# Designing a minibinder for ATP synthase subunit delta

The target is ATP synthase subunit delta from Campylobacterota.

Target sequence: MENLVAKRYAKALMGVEGMSLEVANDELAAIAETVESSSELQEFINSPLVSSSKKFEAVVEPLKEKINPKLFALLELMSQKGRLALVPELKSILDREIMTQSNHFIGKIESSEDIDSALVKKLEKKLEEFSGTKIELQEEKSDIDGIKVEVSDLGLELNFSKESAKSALIEHIQKAL

Starting binder: MSKKRRRARRLFRLRKDYRRYILRLVYVWRAYRKALKNGSASGEFLKDFEAEMAYLRREFRRQ

All structures and binding effects here come from computation, not experiment.

## The first helix and the tail

The first design paired V26L with Q63S. The binder's V26, in its first helix, rested against target E40 and L41, while Q63, at its tail, only grazed target K66. The result was a tighter predicted binder than the start, and it became the baseline, the best design so far and the parent of the next. Both new residues kept the old partners, so the contacts don't explain the gain, and neither mutation can take sole credit.

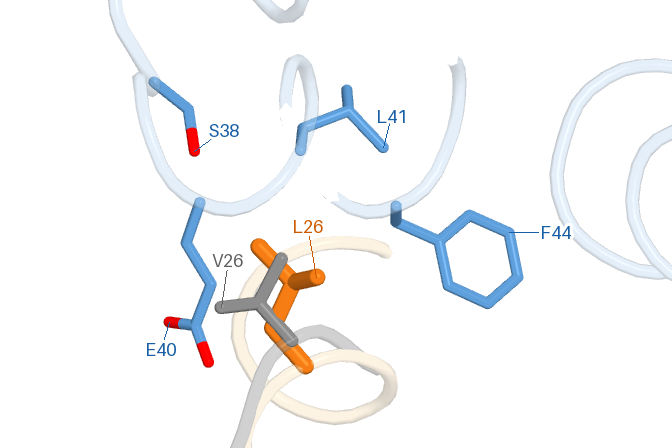
V26L beside target S38, E40, L41 and F44, with the old side chain in gray, the new one in orange and target residues in blue. Here and below, any dashes link polar atoms that lie close in one sampled model; some don't hold up in repeat predictions, and the text doesn't count them.

Next came L14W and R15W. Binder L14 lay against target E27, A30 and K66, and R15 touched target A29 and A30 while forming a salt bridge with E33. With these mutations, predicted binding was far looser. W14 reached target L63 and I67, and W15 hydrogen-bonded to A30 and T34, but the salt bridge vanished and binder Y18 lost touch with target A30 and I31. The bulky rings may have crowded their neighbor.

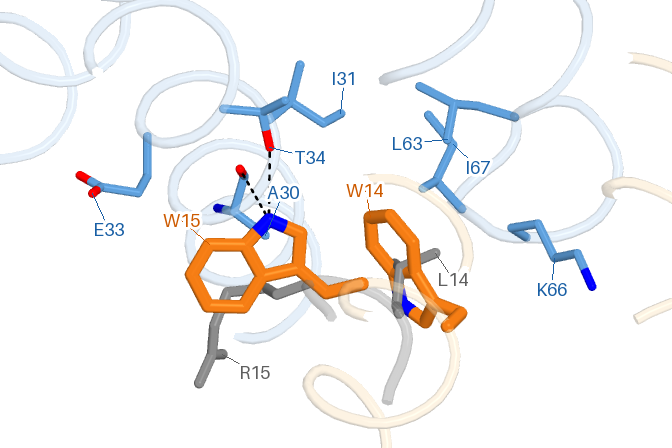
L14W and R15W with target A30, I31, E33, T34, L63, K66 and I67.

S63G removed the side chain from the binder's last residue, which brushed target K66. This pushed predicted binding downward. Glycine brushed K66 too, so the contacts offer no explanation, though a floppier tail is one possibility.

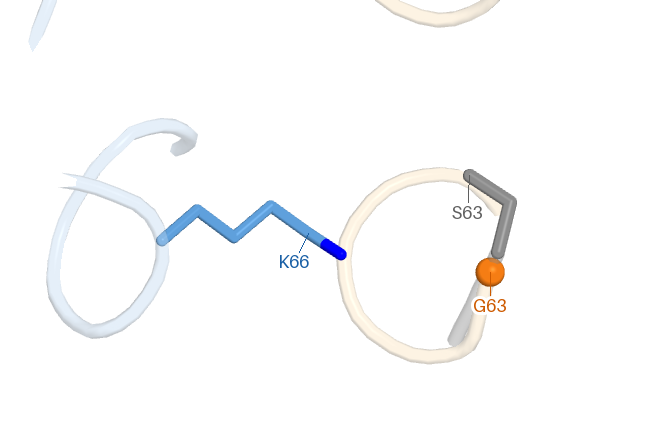
S63G beside target K66.

## Around target P62, A58 and F44

F60L changed a ring in the binder's second helix that sat against target P62, L63 and K66. The resulting design was a looser predicted binder than the baseline. Leucine kept P62 and a backbone hydrogen bond to K66, but no longer nestled against L63 or K66. It was probably too small to cover this patch.

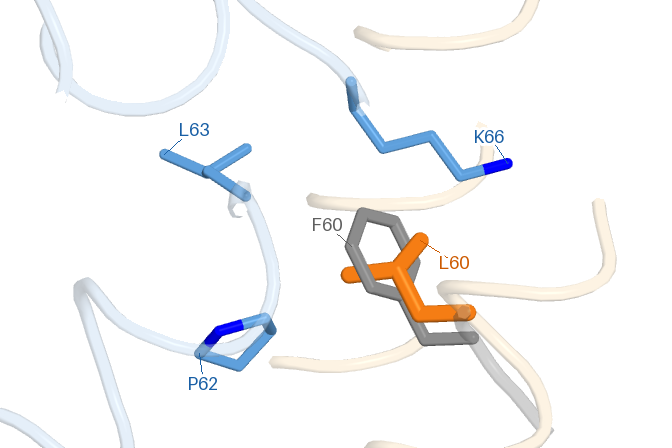
F60L with target P62, L63 and K66.

Y21W and R61Y were tried together. Binder Y21 touched target P62 and hydrogen-bonded to the backbone of A58; binder R61 had a salt bridge to target E61 and a backbone hydrogen bond to K66. The model had this pair binding more loosely. W21 kept the tyrosine's contacts, while Y61 traded the arginine's for P62 and the backbone of E61. Binder F60 also slipped off target L63, so the added bulk may have disturbed nearby packing.

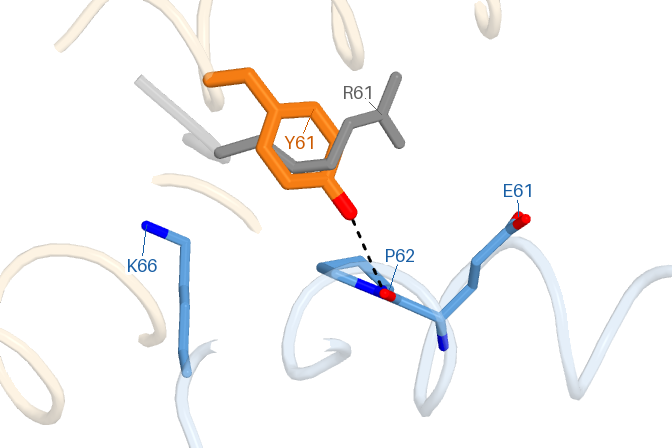
R61Y with target E61, P62 and K66.

L25Y put an aromatic ring where the binder's leucine touched target A58. It moved predicted binding upward and became the new baseline. Y25 kept A58 and reached target F44, which binder L26 now touched as well. Better cover for that hydrophobic ring seems to have outweighed a lost salt bridge between binder E50 and target K54.

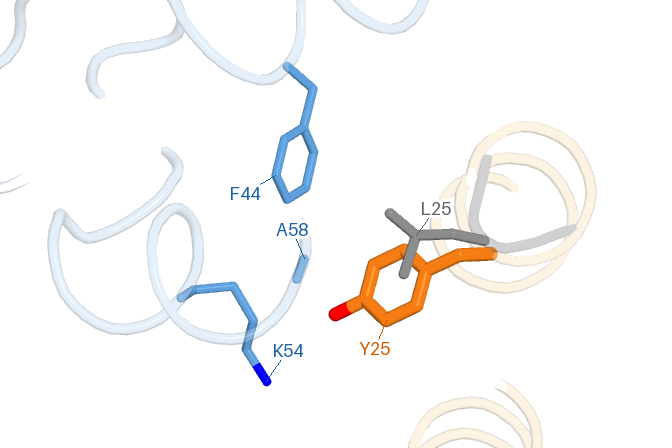
L25Y with target F44, K54 and A58.

## Along the first helix

R7K swapped positive side chains where the binder's arginine leaned on target V23. The design was predicted to bind about as tightly as the baseline, which stayed in place. Lysine made no lasting target contact, suggesting that this end of the interface contributed little.

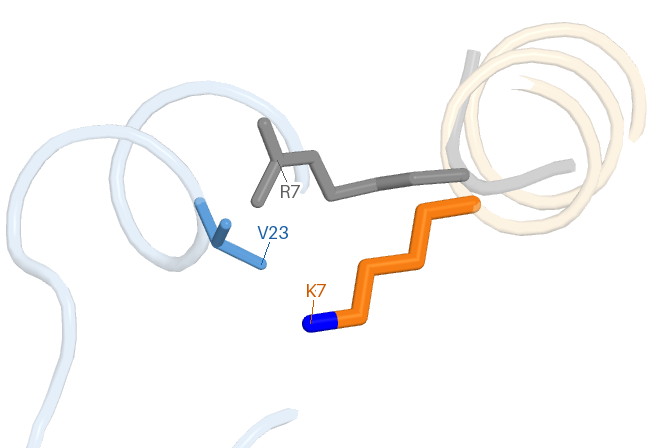
R7K beside target V23.

Y21F and L26V followed. Binder Y21 touched target P62 and bonded to the A58 backbone, while L26 lay against target E40, L41 and F44. For this pair, computed binding was much like the baseline's. F21 kept P62 without the hydrogen bond, and V26 kept leucine's partners. The tyrosine hydroxyl looked dispensable, although a new salt bridge from binder R30 to target E43 could have masked a cost.

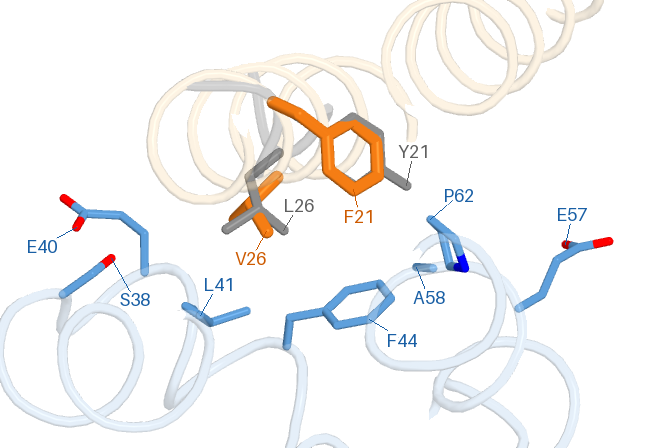
L26V and Y21F with target S38, E40, L41, F44, E57, A58 and P62.

R15K altered the binder arginine that touched target A29 and A30 and paired with E33. Predicted binding essentially stayed put. Lysine reproduced those contacts, so a long, positive side chain of either kind appeared to serve.

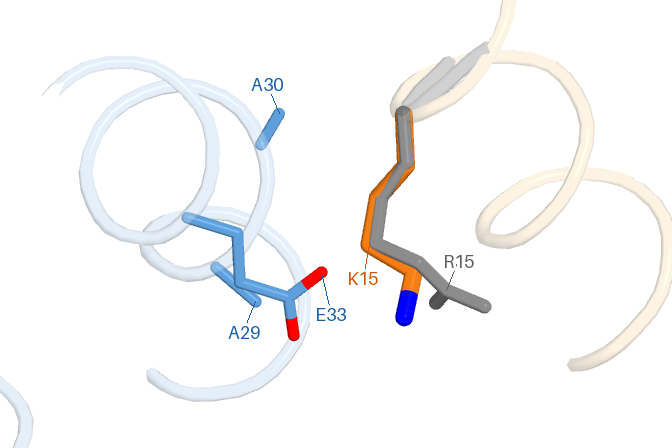
R15K with target A29, A30 and E33.

R19M and I22H changed a binder arginine that hydrogen-bonded to target S37 and an isoleucine tucked against target T34 and L41. This combination gave a looser predicted binder. M19 exchanged the hydrogen bond for contact with T34, and H22 added target V59 to isoleucine's partners. The lost bond, or a polar ring in greasy surroundings, could account for the drop.

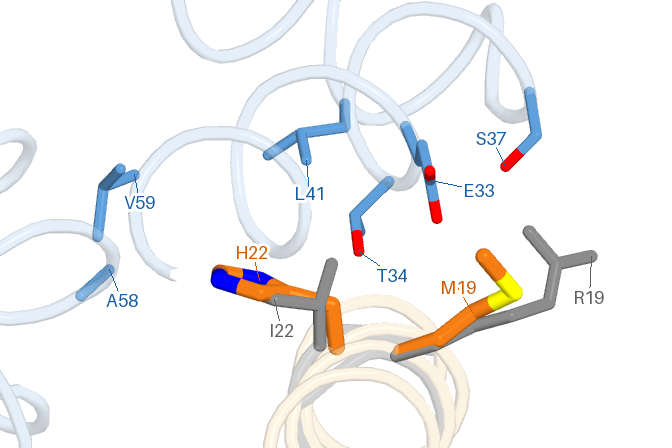
I22H and R19M, with the old binder overlaid on the new pose, near target E33, T34, S37, L41, A58 and V59.

## Facing target T34 and L41

L26D introduced a negative charge where the binder's leucine met target E40, L41 and F44. The mutant was predicted to hold the target more loosely. Aspartate lost F44 and only skimmed the others. It probably made a poor partner for hydrophobic side chains and may have been repelled by E40.

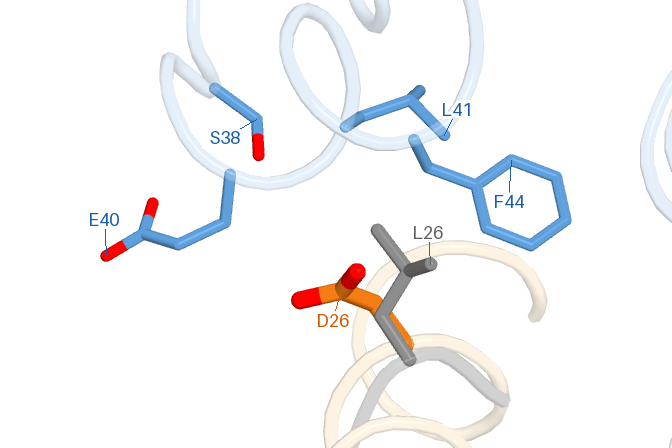
L26D with target S38, E40, L41 and F44.

Y18L came with L26F. Binder Y18 lay among target A30, I31, T34 and L63 and hydrogen-bonded to the V59 backbone, while L26 covered target E40, L41 and F44. Together, the mutations sent predicted binding sharply downward. L18 retained only I31 and T34, and F26 lost L41. An underfilled site at binder position 18 is a plausible cause, but F26 may share the blame.

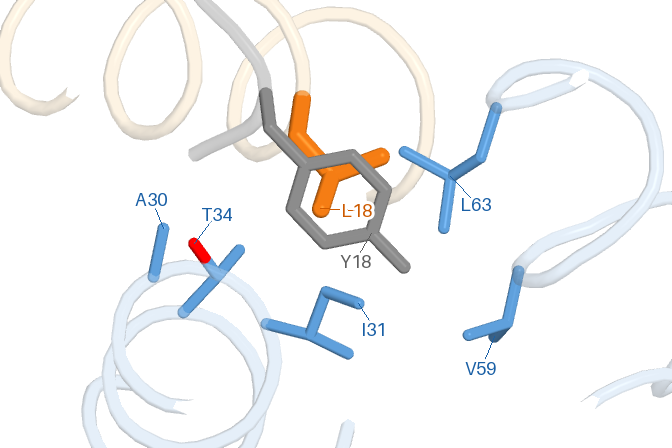
Y18L with target A30, I31, T34, V59 and L63.

Y18W instead enlarged that binder tyrosine, with its V59 hydrogen bond and surrounding contacts. The outcome was about as tight a predicted binder as the baseline, and it was not carried forward. Tryptophan gave up target A30, gained packing against L41 and V59, and preserved the bond. A large ring bearing a hydrogen-bond donor seemed to suit this site.

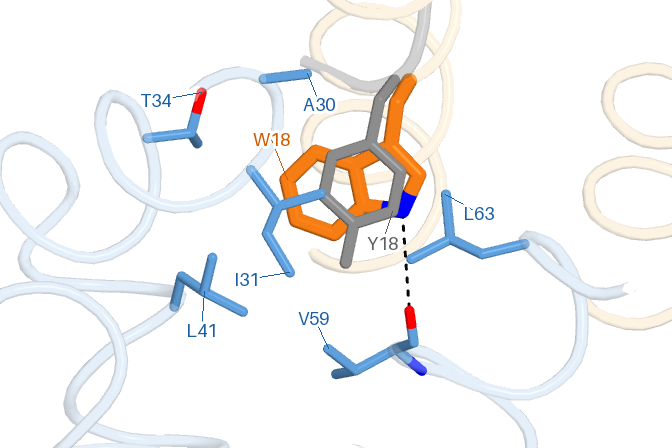
Y18W with target A30, I31, T34, L41, V59 and L63.

## Target D26 and E27, and the E40 patch

L11I reshaped the binder side chain resting on target D26 and E27. In the model, this version bound much like the baseline. Isoleucine met the same residues, so the exact branching probably mattered little.

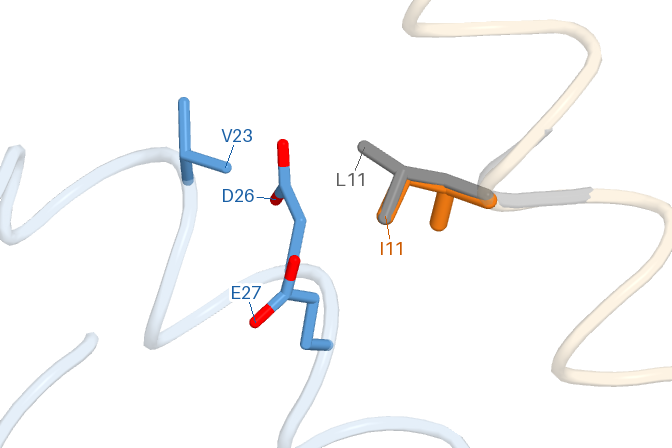
L11I with target V23, D26 and E27.

I22V and L26G shrank binder residues that touched target T34 and L41, and target E40, L41 and F44, respectively. Predicted binding fell steeply. V22 kept its partners, but G26 was left with only a glancing contact to E40. Glycine, which strips away hydrophobic cover and tends to destabilize helices, is the likelier culprit, though it was not tested alone.

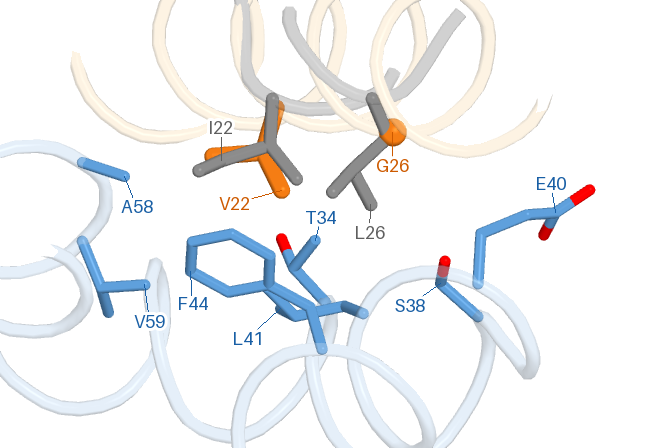
I22V and L26G with target T34, S38, E40, L41, F44, A58 and V59.

L26I was combined with R61Q. Binder L26 covered target E40, L41 and F44; binder R61 paired with target E61, touched P62 and made a backbone bond to K66. This design matched the baseline fairly closely in predicted binding. I26 kept leucine's partners, while Q61 kept only P62. Either the E61 salt bridge was worth little, or new ones from binder R30 and R33 to target E43 compensated.

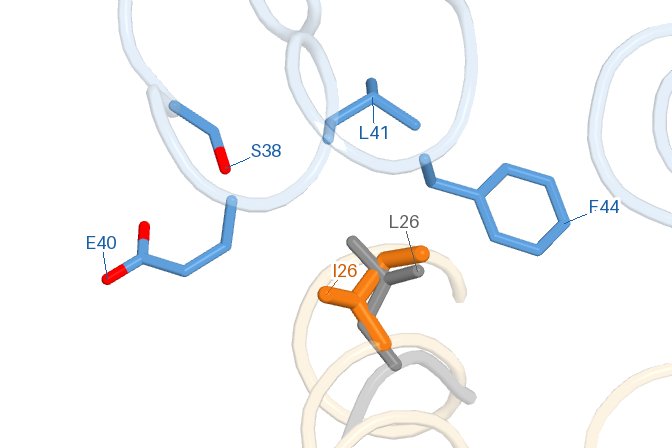
L26I with target S38, E40, L41 and F44.

## The binder's arginines

R30E reversed the charge of a binder residue that formed a salt bridge with target E40. Predicted binding was about unchanged. The glutamate had no stable target contact, suggesting that the bridge added little, as is common where water competes for the charges.

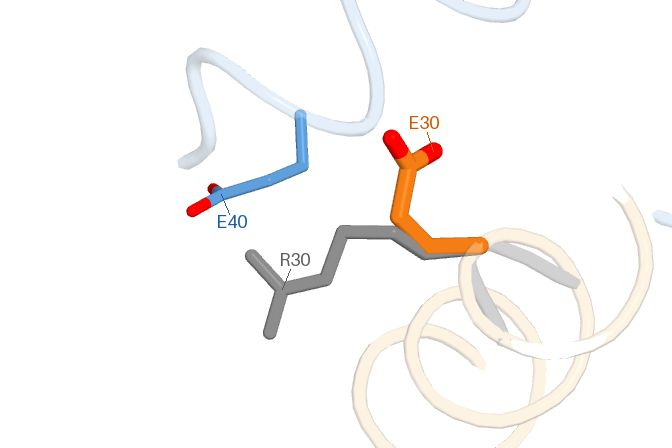
R30E beside target E40.

R57Q neutralized a binder arginine that lay against target E57 and P62 and formed a salt bridge with the former. That hardly shifted predicted binding. Glutamine hydrogen-bonded to the target's E57 backbone instead, which may have been an adequate substitute.

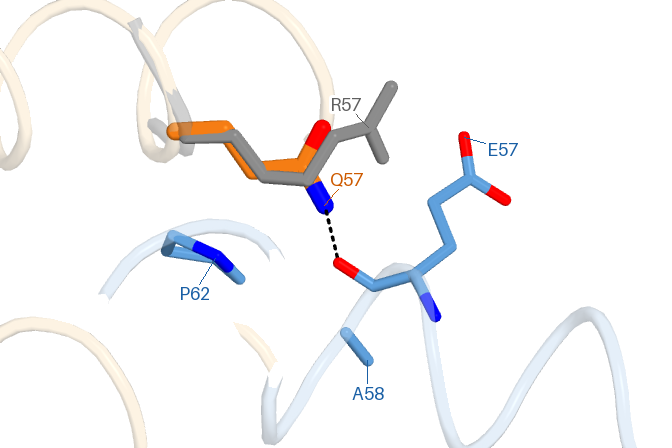
R57Q with target E57, A58 and P62.

R10L was paired with L11I. Binder R10 had a salt bridge to target E27 and a hydrogen bond to the K66 backbone, while L11 rested on target D26 and E27. The resulting binder was predicted to be about as tight as the baseline. I11 kept its contacts, and L10 made no persistent ones. Since L11I alone had been neutral, the arginine's interactions appeared expendable.

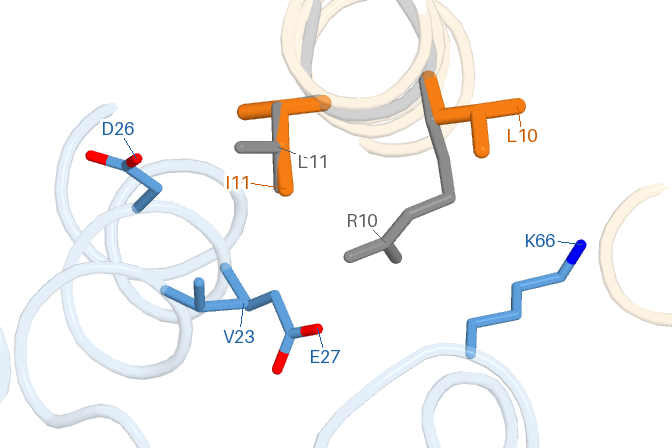
L11I and R10L with target V23, D26, E27 and K66.

## The complex as a whole

The best design was the baseline established by L25Y, which also carried V26L and Q63S. Its predicted binding was far better than the starting binder's, and its interface was modelled with confidence.

Final binder: MSKKRRRARRLFRLRKDYRRYILRYLYVWRAYRKALKNGSASGEFLKDFEAEMAYLRREFRRS

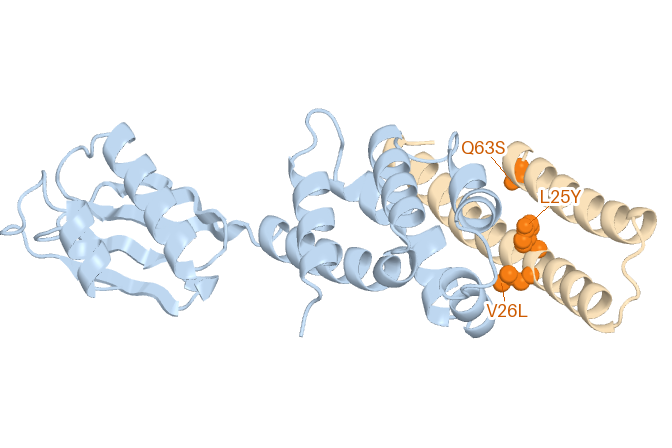
The final complex, with the target in pale blue, the binder in pale orange and side chains that differ from the start as orange spheres.

## What this target wants

The predictions favor well-fitted hydrophobic contacts at the heart of the interface. At binder position 18, that means tyrosine or tryptophan, able to pack near target I31, T34 and L63 and bond to the V59 backbone. They prefer tyrosine to leucine at binder position 25, reaching target F44, and phenylalanine to leucine at 60, covering target P62, L63 and K66. Binder position 26 suits a branched aliphatic residue against target L41 and F44: leucine, or valine or isoleucine, which held up in paired mutations.

Binder positions 7, 10, 11, 30 and 57 look more forgiving, and lysine can replace arginine at 15. Individual salt bridges often seemed optional.

The predictions argue against aspartate at binder position 26 and glycine at 63. They also disfavor the pairs L14W with R15W, Y18L with L26F, and I22V with L26G, all strongly, and to a lesser degree Y21W with R61Y and R19M with I22H, although the blame within each pair remains unresolved.